# Shaping a minibinder against a STAS domain protein

The target is a STAS domain-containing protein from an Acidobacteriota bacterium, possibly a single domain of it. Its site is mostly helical, mixing small, hydrophobic and polar residues.

Target sequence: MSRQDKERKLRLSLETRVTEDVTVICCKGRIAYGAEAAALSGEFAELAPQIRRVVIDLTGVELIDAAGLGALISVALTAQASQCSVTLAAPGGLIRQLLELTRLTSVFELYPTLDAATVASRGQAA

Starting 65-residue minibinder: SDKIEELIDILVDAFAELGDEAIKELLPALREAKEIGKSEKIKAIFDKVIKRLEEIIEKRERESN

Co-folded model of the target and the binder:
């Protein structure tokens, strides 16, 4: 059973674009309890040992619940342990407020657009 | 190491402020995330976060009686 088969049954679509400098994980749908949250944290865990700069694009994310926060916590902890830089991009207003309330804005650099996050990510750890 | 311990402190403090219901919803998600982890180091980090949040809930339940 591949991870892609599990991801196709989810209310979350993950699309990864990889360049030499920045990897973008494009999230669409919800990062929520169960398999959706696990898909994000699992995808990141697979990538983290091999990459140094990641942007998680939240443009299409409509909902993050407690499981989704757990996935973001997993990303933060894994990134720190792997010395991988992670930047969050383009959260909607409610998602941004959630990130501020949970202090994840102290953990992740947050940018209002994917372009800004990508530029900032390329400038980090140079 | 020092940065990971600081991150754990920040996360626990933030989630403790959200209240007991949020913590109770977060705990199963963290346990599931721990089991997905591929590194014993990362699993140990999850255990620390989970334990501290569990202790907070236990204290609050004792104090509410």
């Amino acid at each position: 059973m591949s991870r892609q088969d599990k991801e196709r049954k989810l209310r979350l679509s993950l699309e990864t674009r990889v360049t030499e400098d920045v990897t973008v994980i494009c999230c669409k749908g919800r990062i929520a309890y169960g398999a959706e949250a696990a898909a994000l944290s699992g995808e990141f865990a697979e990538l983290a040992p091999q990459i140094r700069r990641v942007v998680i694009d939240l443009t299409g994310v409509e909902l993050i619940d407690a499981a989704g926060l757990g996935a973001l916590i997993s990303v933060a902890l894994t990134a720190q342990a792997s010395q991988c830089s992670v930047t969050l991009a383009a959260p909607g207003g409610l998602i941004r407020q959630l990130l501020e309330l949970t202090r994840l804005t102290s953990v992740f650099e947050l940018y209002p657009t994917l372009d800004a996050a990508t530029v900032a990510s390329r400038g980090q750890a140079a | 190491s020092d940065k990971i311990e600081e991150l754990i402190d920040i996360l626990v403090d933030a989630f403790a402020e959200l209240g007991d219901e949020a913590i109770k919803e977060l705990l199963p998600a963290l346990r599931e995330a721990k089991e997905i982890g591929k590194s014993e180091k990362i699993k140990a980090i999850f255990d620390k976060v989970i334990k501290r949040l569990e202790e907070i809930i236990e204290k609050r339940e004792r104090e509410s009686n």

Every structure and outcome here is a model's prediction, and none has been measured. Each candidate changes the binder and is compared with the reference, the best design so far.

## Helix 1 and its neighbours

The first candidate is p.Ile10Lys/p.Leu11Ile/p.Glu17Ser, all in helix 1. The starting design cannot be placed reliably on the target, so its contacts are unknown. Compared with that reference, predicted binding is judged better, and the changes are kept. Ile11 rests against target Ile73 and Leu77, Ser17 meets target Arg103, and Lys10 grazes target Ser106 and Val107. Ile11 plausibly provides a hydrophobic anchor, although no change is isolated.

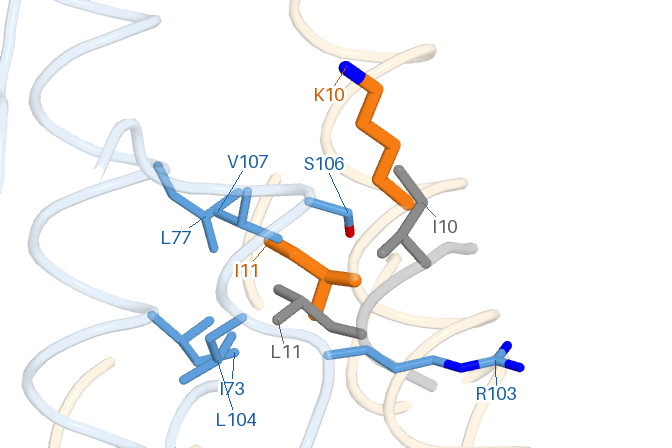
Changes p.Leu11Ile/p.Ile10Lys, old side chains gray and new ones orange, with target Ile73, Leu77, Ser106 and Val107 in blue. Dashes in these pictures mark polar contacts in a single prediction; some don't hold up in repeat predictions, and the text doesn't count them.

Next, p.Lys38Arg/p.Ile42Gly/p.Phe46Arg alters a loop lysine salt-bridged to target Glu46, plus helix 3, where Ile42 contacts target Thr78 and Ala81 and Phe46 covers target Ser74 and Leu77. With these changes, binding is expected to weaken. The binder's placement becomes uncertain, perhaps because glycine and arginine strip away nonpolar packing.

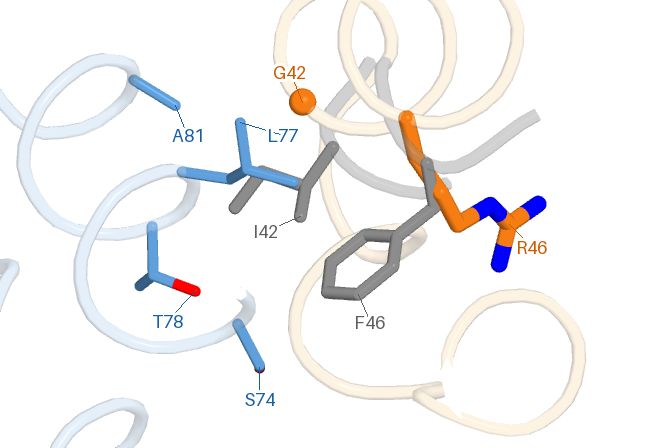
Changes p.Phe46Arg/p.Ile42Gly beside target Ser74, Leu77, Thr78 and Ala81.

In p.Lys3Ala/p.Leu7Met/p.Ala14Val/p.Glu25Ile, the outgoing Leu7 lies against target Ala76, Leu77 and Gln80, and Ala14 against target Arg103. Lys3 and Glu25 skim target Gln80 and Ala66, respectively. Predicted binding falls far below the reference, with no dependable placement. Altered side-chain shapes at binder positions 7 and 14 may unseat helix 1.

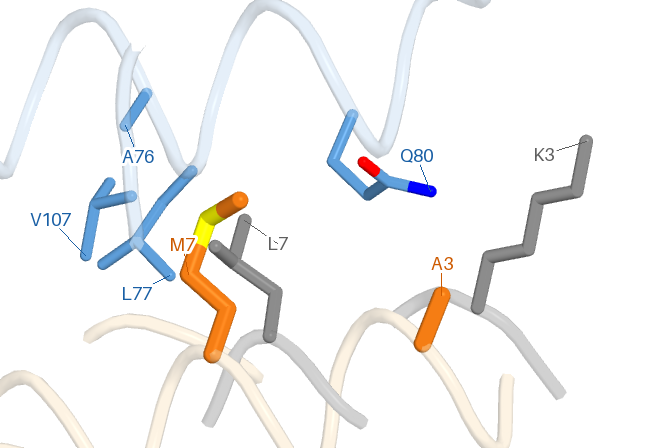
Changes p.Leu7Met/p.Lys3Ala near target Ala76, Leu77, Gln80 and Val107.

Candidate p.Ile11Val/p.Glu32Tyr/p.Phe46Asp replaces Ile11 and Phe46, which share target Leu77, and Glu32, which brushes target Gly34. The computed call is weakened binding, and the docking is again uncertain. A shorter side chain and a carboxylate would probably cover that leucine poorly.

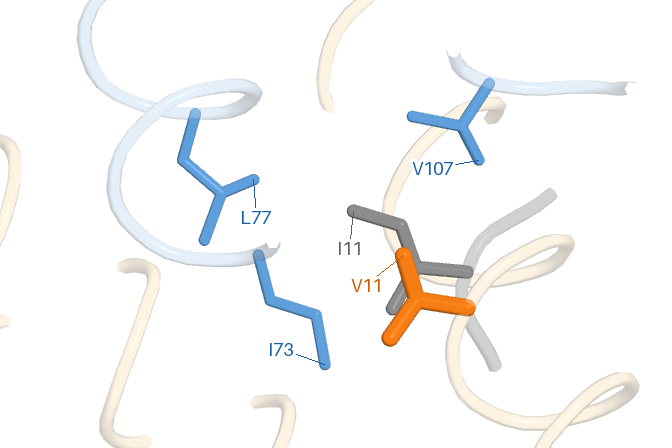
Change p.Ile11Val with target Ile73, Leu77 and Val107.

## Helices 1 and 2 across the site

Change p.Ala33Gln falls in helix 2, where alanine only just reaches target Gly70 and Ser74. Against the reference, it ranks far higher for predicted binding and is carried forward. Gln33 hydrogen-bonds to target Ser41 and Ser74 while lying over Gly70, Ala71 and Ser74. Binder Lys38 trades its salt bridge for a hydrogen bond to target Ser74. The small target residues likely leave room for glutamine's amide to reach the serine hydroxyls.

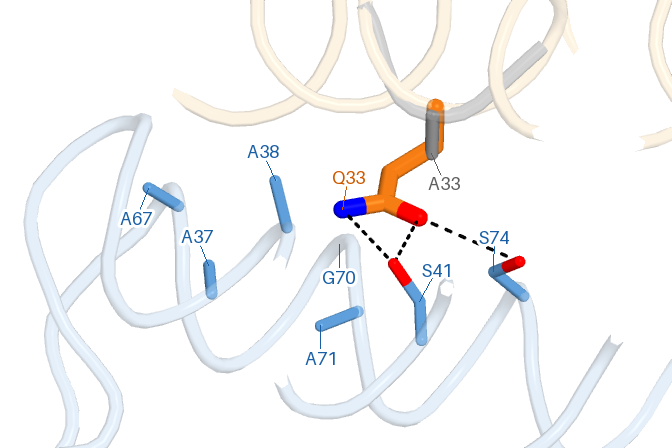
Change p.Ala33Gln among target Ser41, Gly70, Ala71 and Ser74.

Candidate p.Ile4Asn/p.Ile11Phe/p.Ala14Glu returns to helix 1, where Ile4 meets target Gln80, Ile11 target Ile73 and Leu77, and Ala14 target Arg103. Its modelled binding is judged far worse. Yet Phe11 additionally reaches target Ala76, Leu104 and Val107, and Glu14 forms a salt bridge with target Arg103. Asn4 makes only light contact, and Lys38 loses its hydrogen bond. The contacts do not readily explain so large a drop; crowding or the cost of burying charge might.

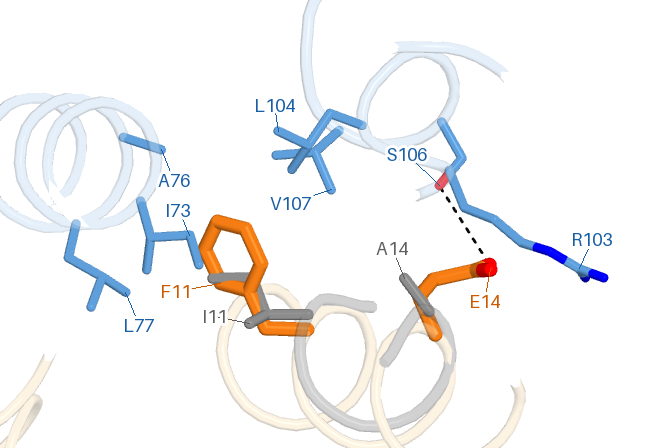
Changes p.Ile11Phe/p.Ala14Glu facing target Ile73, Leu77, Arg103 and Ser106.

Change p.Leu26Met replaces a helix 2 leucine resting on target Leu69 and Ile73. If it is introduced, binding is expected to stay about the same, so the reference stands. Met26 contacts target Ala66 and Leu69, apparently exchanging one nonpolar fit for another.

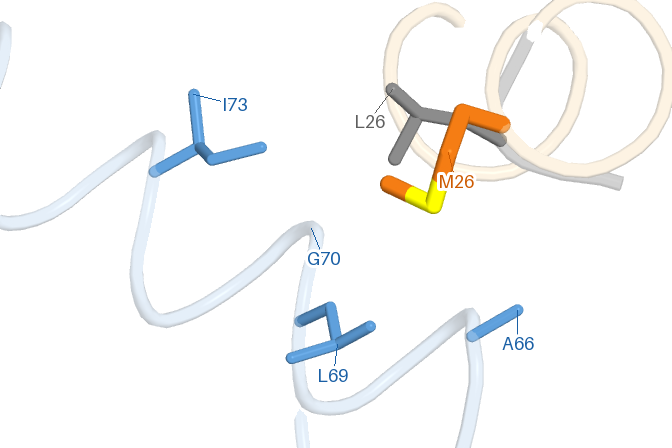
Change p.Leu26Met beside target Ala66, Leu69, Gly70 and Ile73.

Candidate p.Leu30Asp/p.Gln33Glu/p.Ile42Val alters Leu30 on target Ile73, the serine-bonding Gln33, and Ile42 on target Thr78 and Ala81. Predicted binding greatly underperforms the reference, and no reliable arrangement emerges. The new carboxylates are the likely cause, since pulling them out of water onto an uncharged surface is costly.

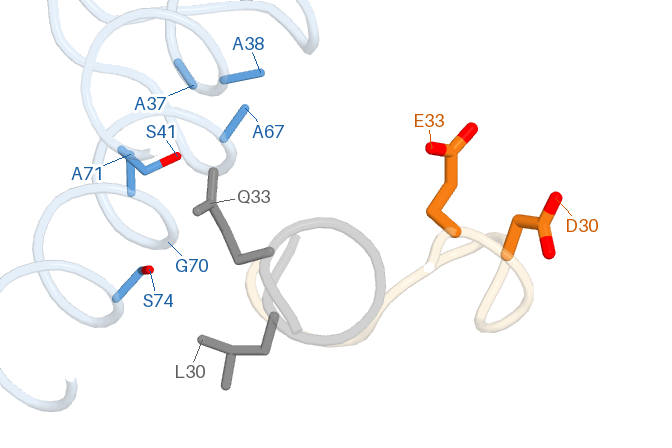
Changes p.Gln33Glu/p.Leu30Asp, laid onto the earlier design's pose, near target Ser41, Gly70 and Ser74.

## The rim and the loop before helix 3

In p.Ile4Thr/p.Phe15Leu/p.Ile42Val/p.Val49Leu, the old residues touch, in order, target Gln80; Leu69 and Ile73; Thr78 and Ala81; and, faintly, Leu77. The prediction is improved binding, making this the reference. Thr4, Leu15 and Leu49 make only glancing contacts, while Val42 keeps target Thr78. Elsewhere, binder Ile11, Glu25 and Lys41 settle against target Val107, Ala66 and Ala81, respectively. The helices may seat better overall, but no single change can take credit.

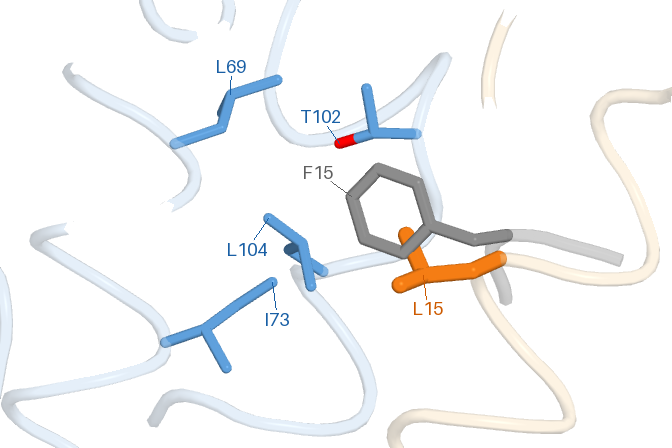
Change p.Phe15Leu with target Leu69, Ile73, Thr102 and Leu104.

Change p.Lys41Glu reverses the charge of a helix 3 residue hydrogen-bonded to the backbone of target Ala81. It ranks about level with the reference for predicted binding and is not kept. Glu41 merely brushes that alanine, suggesting the bond contributes little.

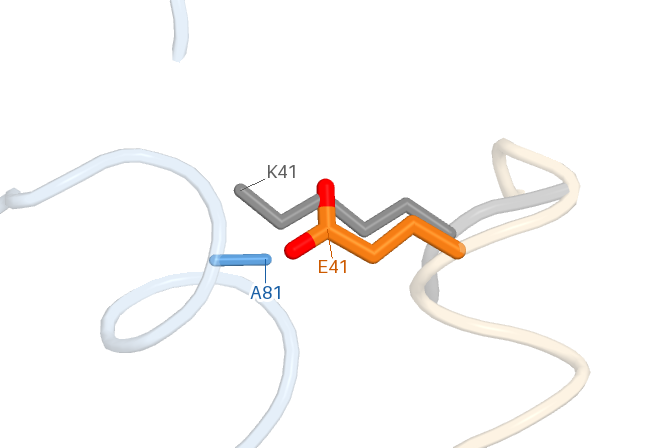
Change p.Lys41Glu next to target Ala81.

Change p.Gly37Gln gives a side chain to a loop position that grazes target Ala45. Computed binding is judged equivalent, and glycine stays. Gln37 hydrogen-bonds to target Ser74, but binder Lys38 loses its bond there, and binder Ile11 and Val42 lose some packing. Gains and losses may cancel.

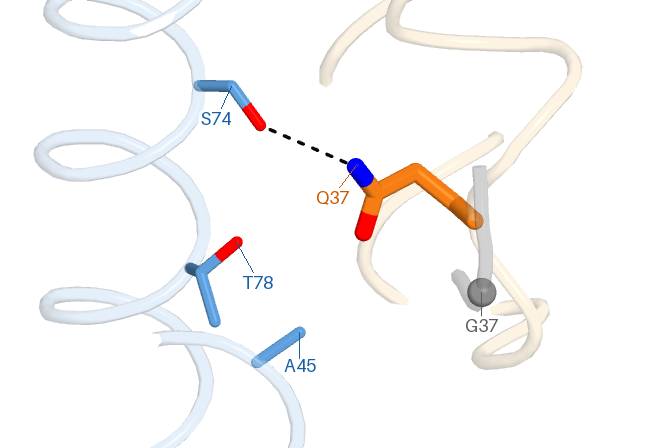
Change p.Gly37Gln near target Ala45, Ser74 and Thr78.

## The patch at target Ala66 and Leu69

Candidate p.Leu18Phe/p.Glu25Asp/p.Leu26Tyr alters loop residue Leu18, lightly touching target Leu101 and Thr102, along with Glu25 on target Ala66 and Leu26, now on target Ala66 and Leu69. With these changes, binding is predicted to weaken. Phe18 leans on target Thr102, Tyr26 keeps leucine's partners, and Asp25 scarcely reaches target Ala66. The shorter acid or the bulkier rings could be responsible.

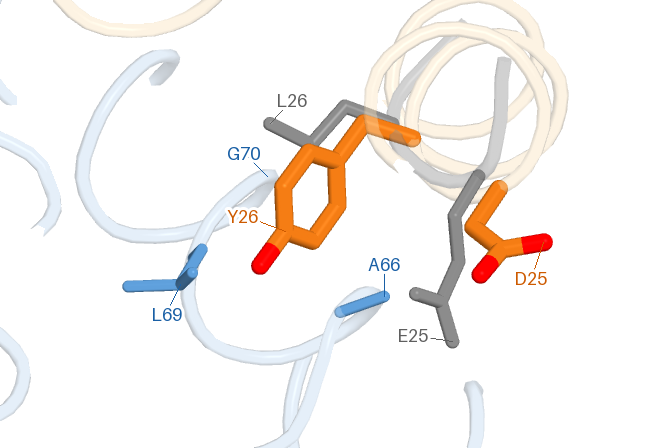
Changes p.Leu26Tyr/p.Glu25Asp over target Ala66, Leu69 and Gly70.

Change p.Leu26Met recurs, this time replacing a leucine on target Ala66 and Leu69. Its predicted binding parallels the reference, which is retained. Methionine holds the same partners, so its flexible nonpolar chain seems an adequate substitute.

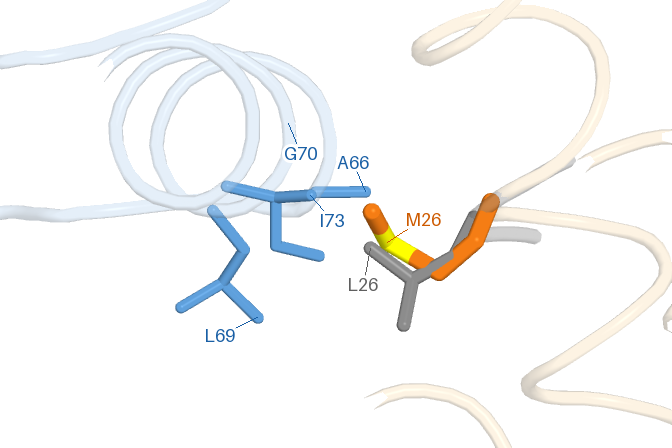
Change p.Leu26Met with target Ala66, Leu69, Gly70 and Ile73.

Change p.Leu26Lys puts a charge at that same contact. The computed call is weakened binding. Lys26 keeps target Leu69 but loses Ala66, and its charged tip probably suits this nonpolar patch poorly.

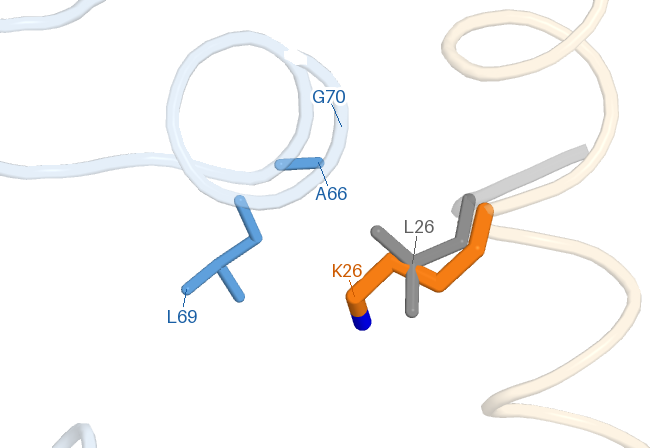
Change p.Leu26Lys facing target Ala66, Leu69 and Gly70.

## Around target Leu77

In p.Leu7Asn/p.Lys38Arg/p.Phe46Tyr, the outgoing Leu7 covers target Ala76, Leu77 and Gln80, Lys38 bonds to target Ser74, and Phe46 contacts target Ser74 and Leu77. The candidate ranks far below the reference for predicted binding. Arg38 and Tyr46 preserve their predecessors' contacts, and tyrosine adds a hydrogen bond to target Ser74. Asn7 retains only target Gln80, making lost hydrophobic cover the leading suspect, though it is not tested alone.

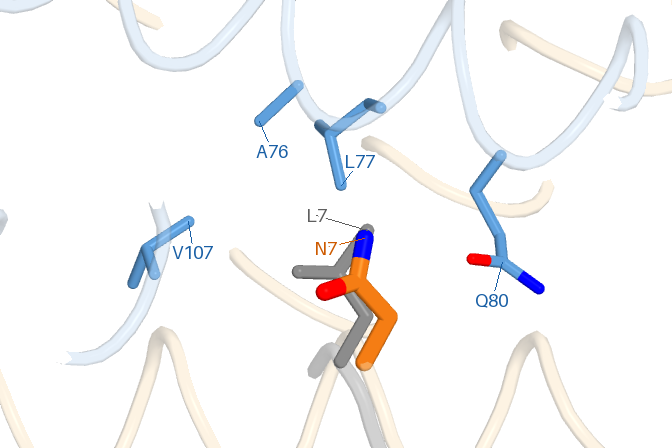
Change p.Leu7Asn beside target Ala76, Leu77, Gln80 and Val107.

Change p.Ile45Ala trims a helix 3 residue that contacts target Leu77. Compared with the reference, its predicted binding is judged better, and it is kept. Ala45 still meets that leucine, which binder Val42 now also reaches, and Ser17 hydrogen-bonds to target Arg103, although binder Lys38 and Lys41 lose contacts. Less bulk may let helix 3 sit closer.

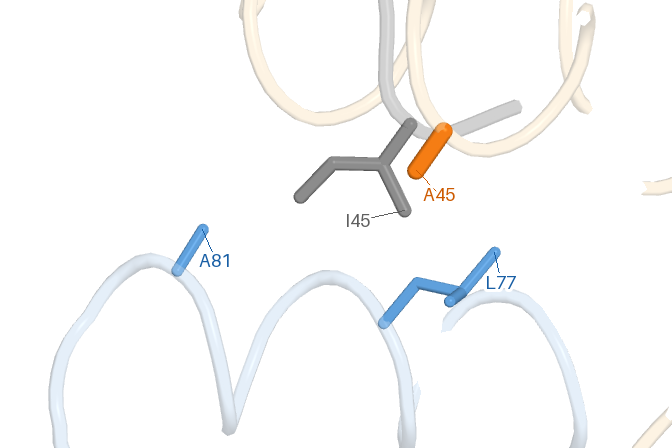
Change p.Ile45Ala with target Leu77 and Ala81.

## The whole interface

The best design carries p.Ile4Thr/p.Ile10Lys/p.Leu11Ile/p.Phe15Leu/p.Glu17Ser/p.Ala33Gln/p.Ile42Val/p.Ile45Ala/p.Val49Leu. It is predicted to bind far better than the start, with a confidently modelled interface.

Final sequence: SDKTEELIDKIVDALASLGDEAIKELLPALREQKEIGKSEKVKAAFDKLIKRLEEIIEKRERESN

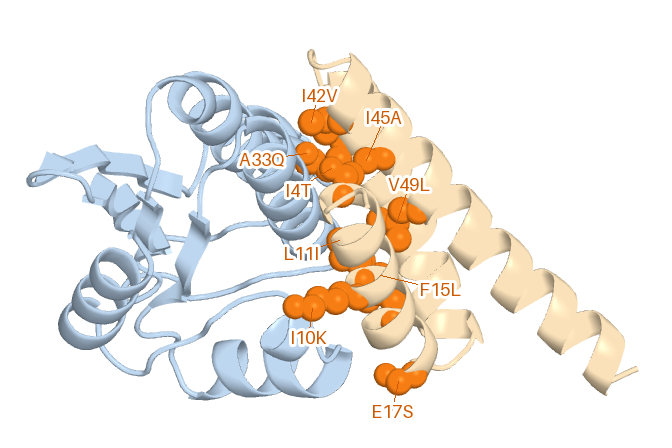
The final complex, target pale blue and binder pale orange, with side chains that differ from the start as orange spheres.

The predictions favor nonpolar cover over target Ile73 and Leu77, supplied by binder Leu7, Ile11, Leu30, Val42 and Phe46, with a small alanine at position 45. They favor neutral Gln33 for reaching target Ser41 and Ser74, and leucine or methionine at binder position 26 for target Ala66 and Leu69. At the edges, small Ala14 and Ser17 accommodate target Arg103, Glu25 meets target Ala66, and Ile36 meets target Ala38.

They disfavor lysine at binder position 26 and, on evidence from combined changes, charge at 30, 33 or 46, a polar residue at 7, and extra bulk at 11 or 14. Added contacts alone do not ensure better predicted binding: size and polarity need to suit the surface beneath.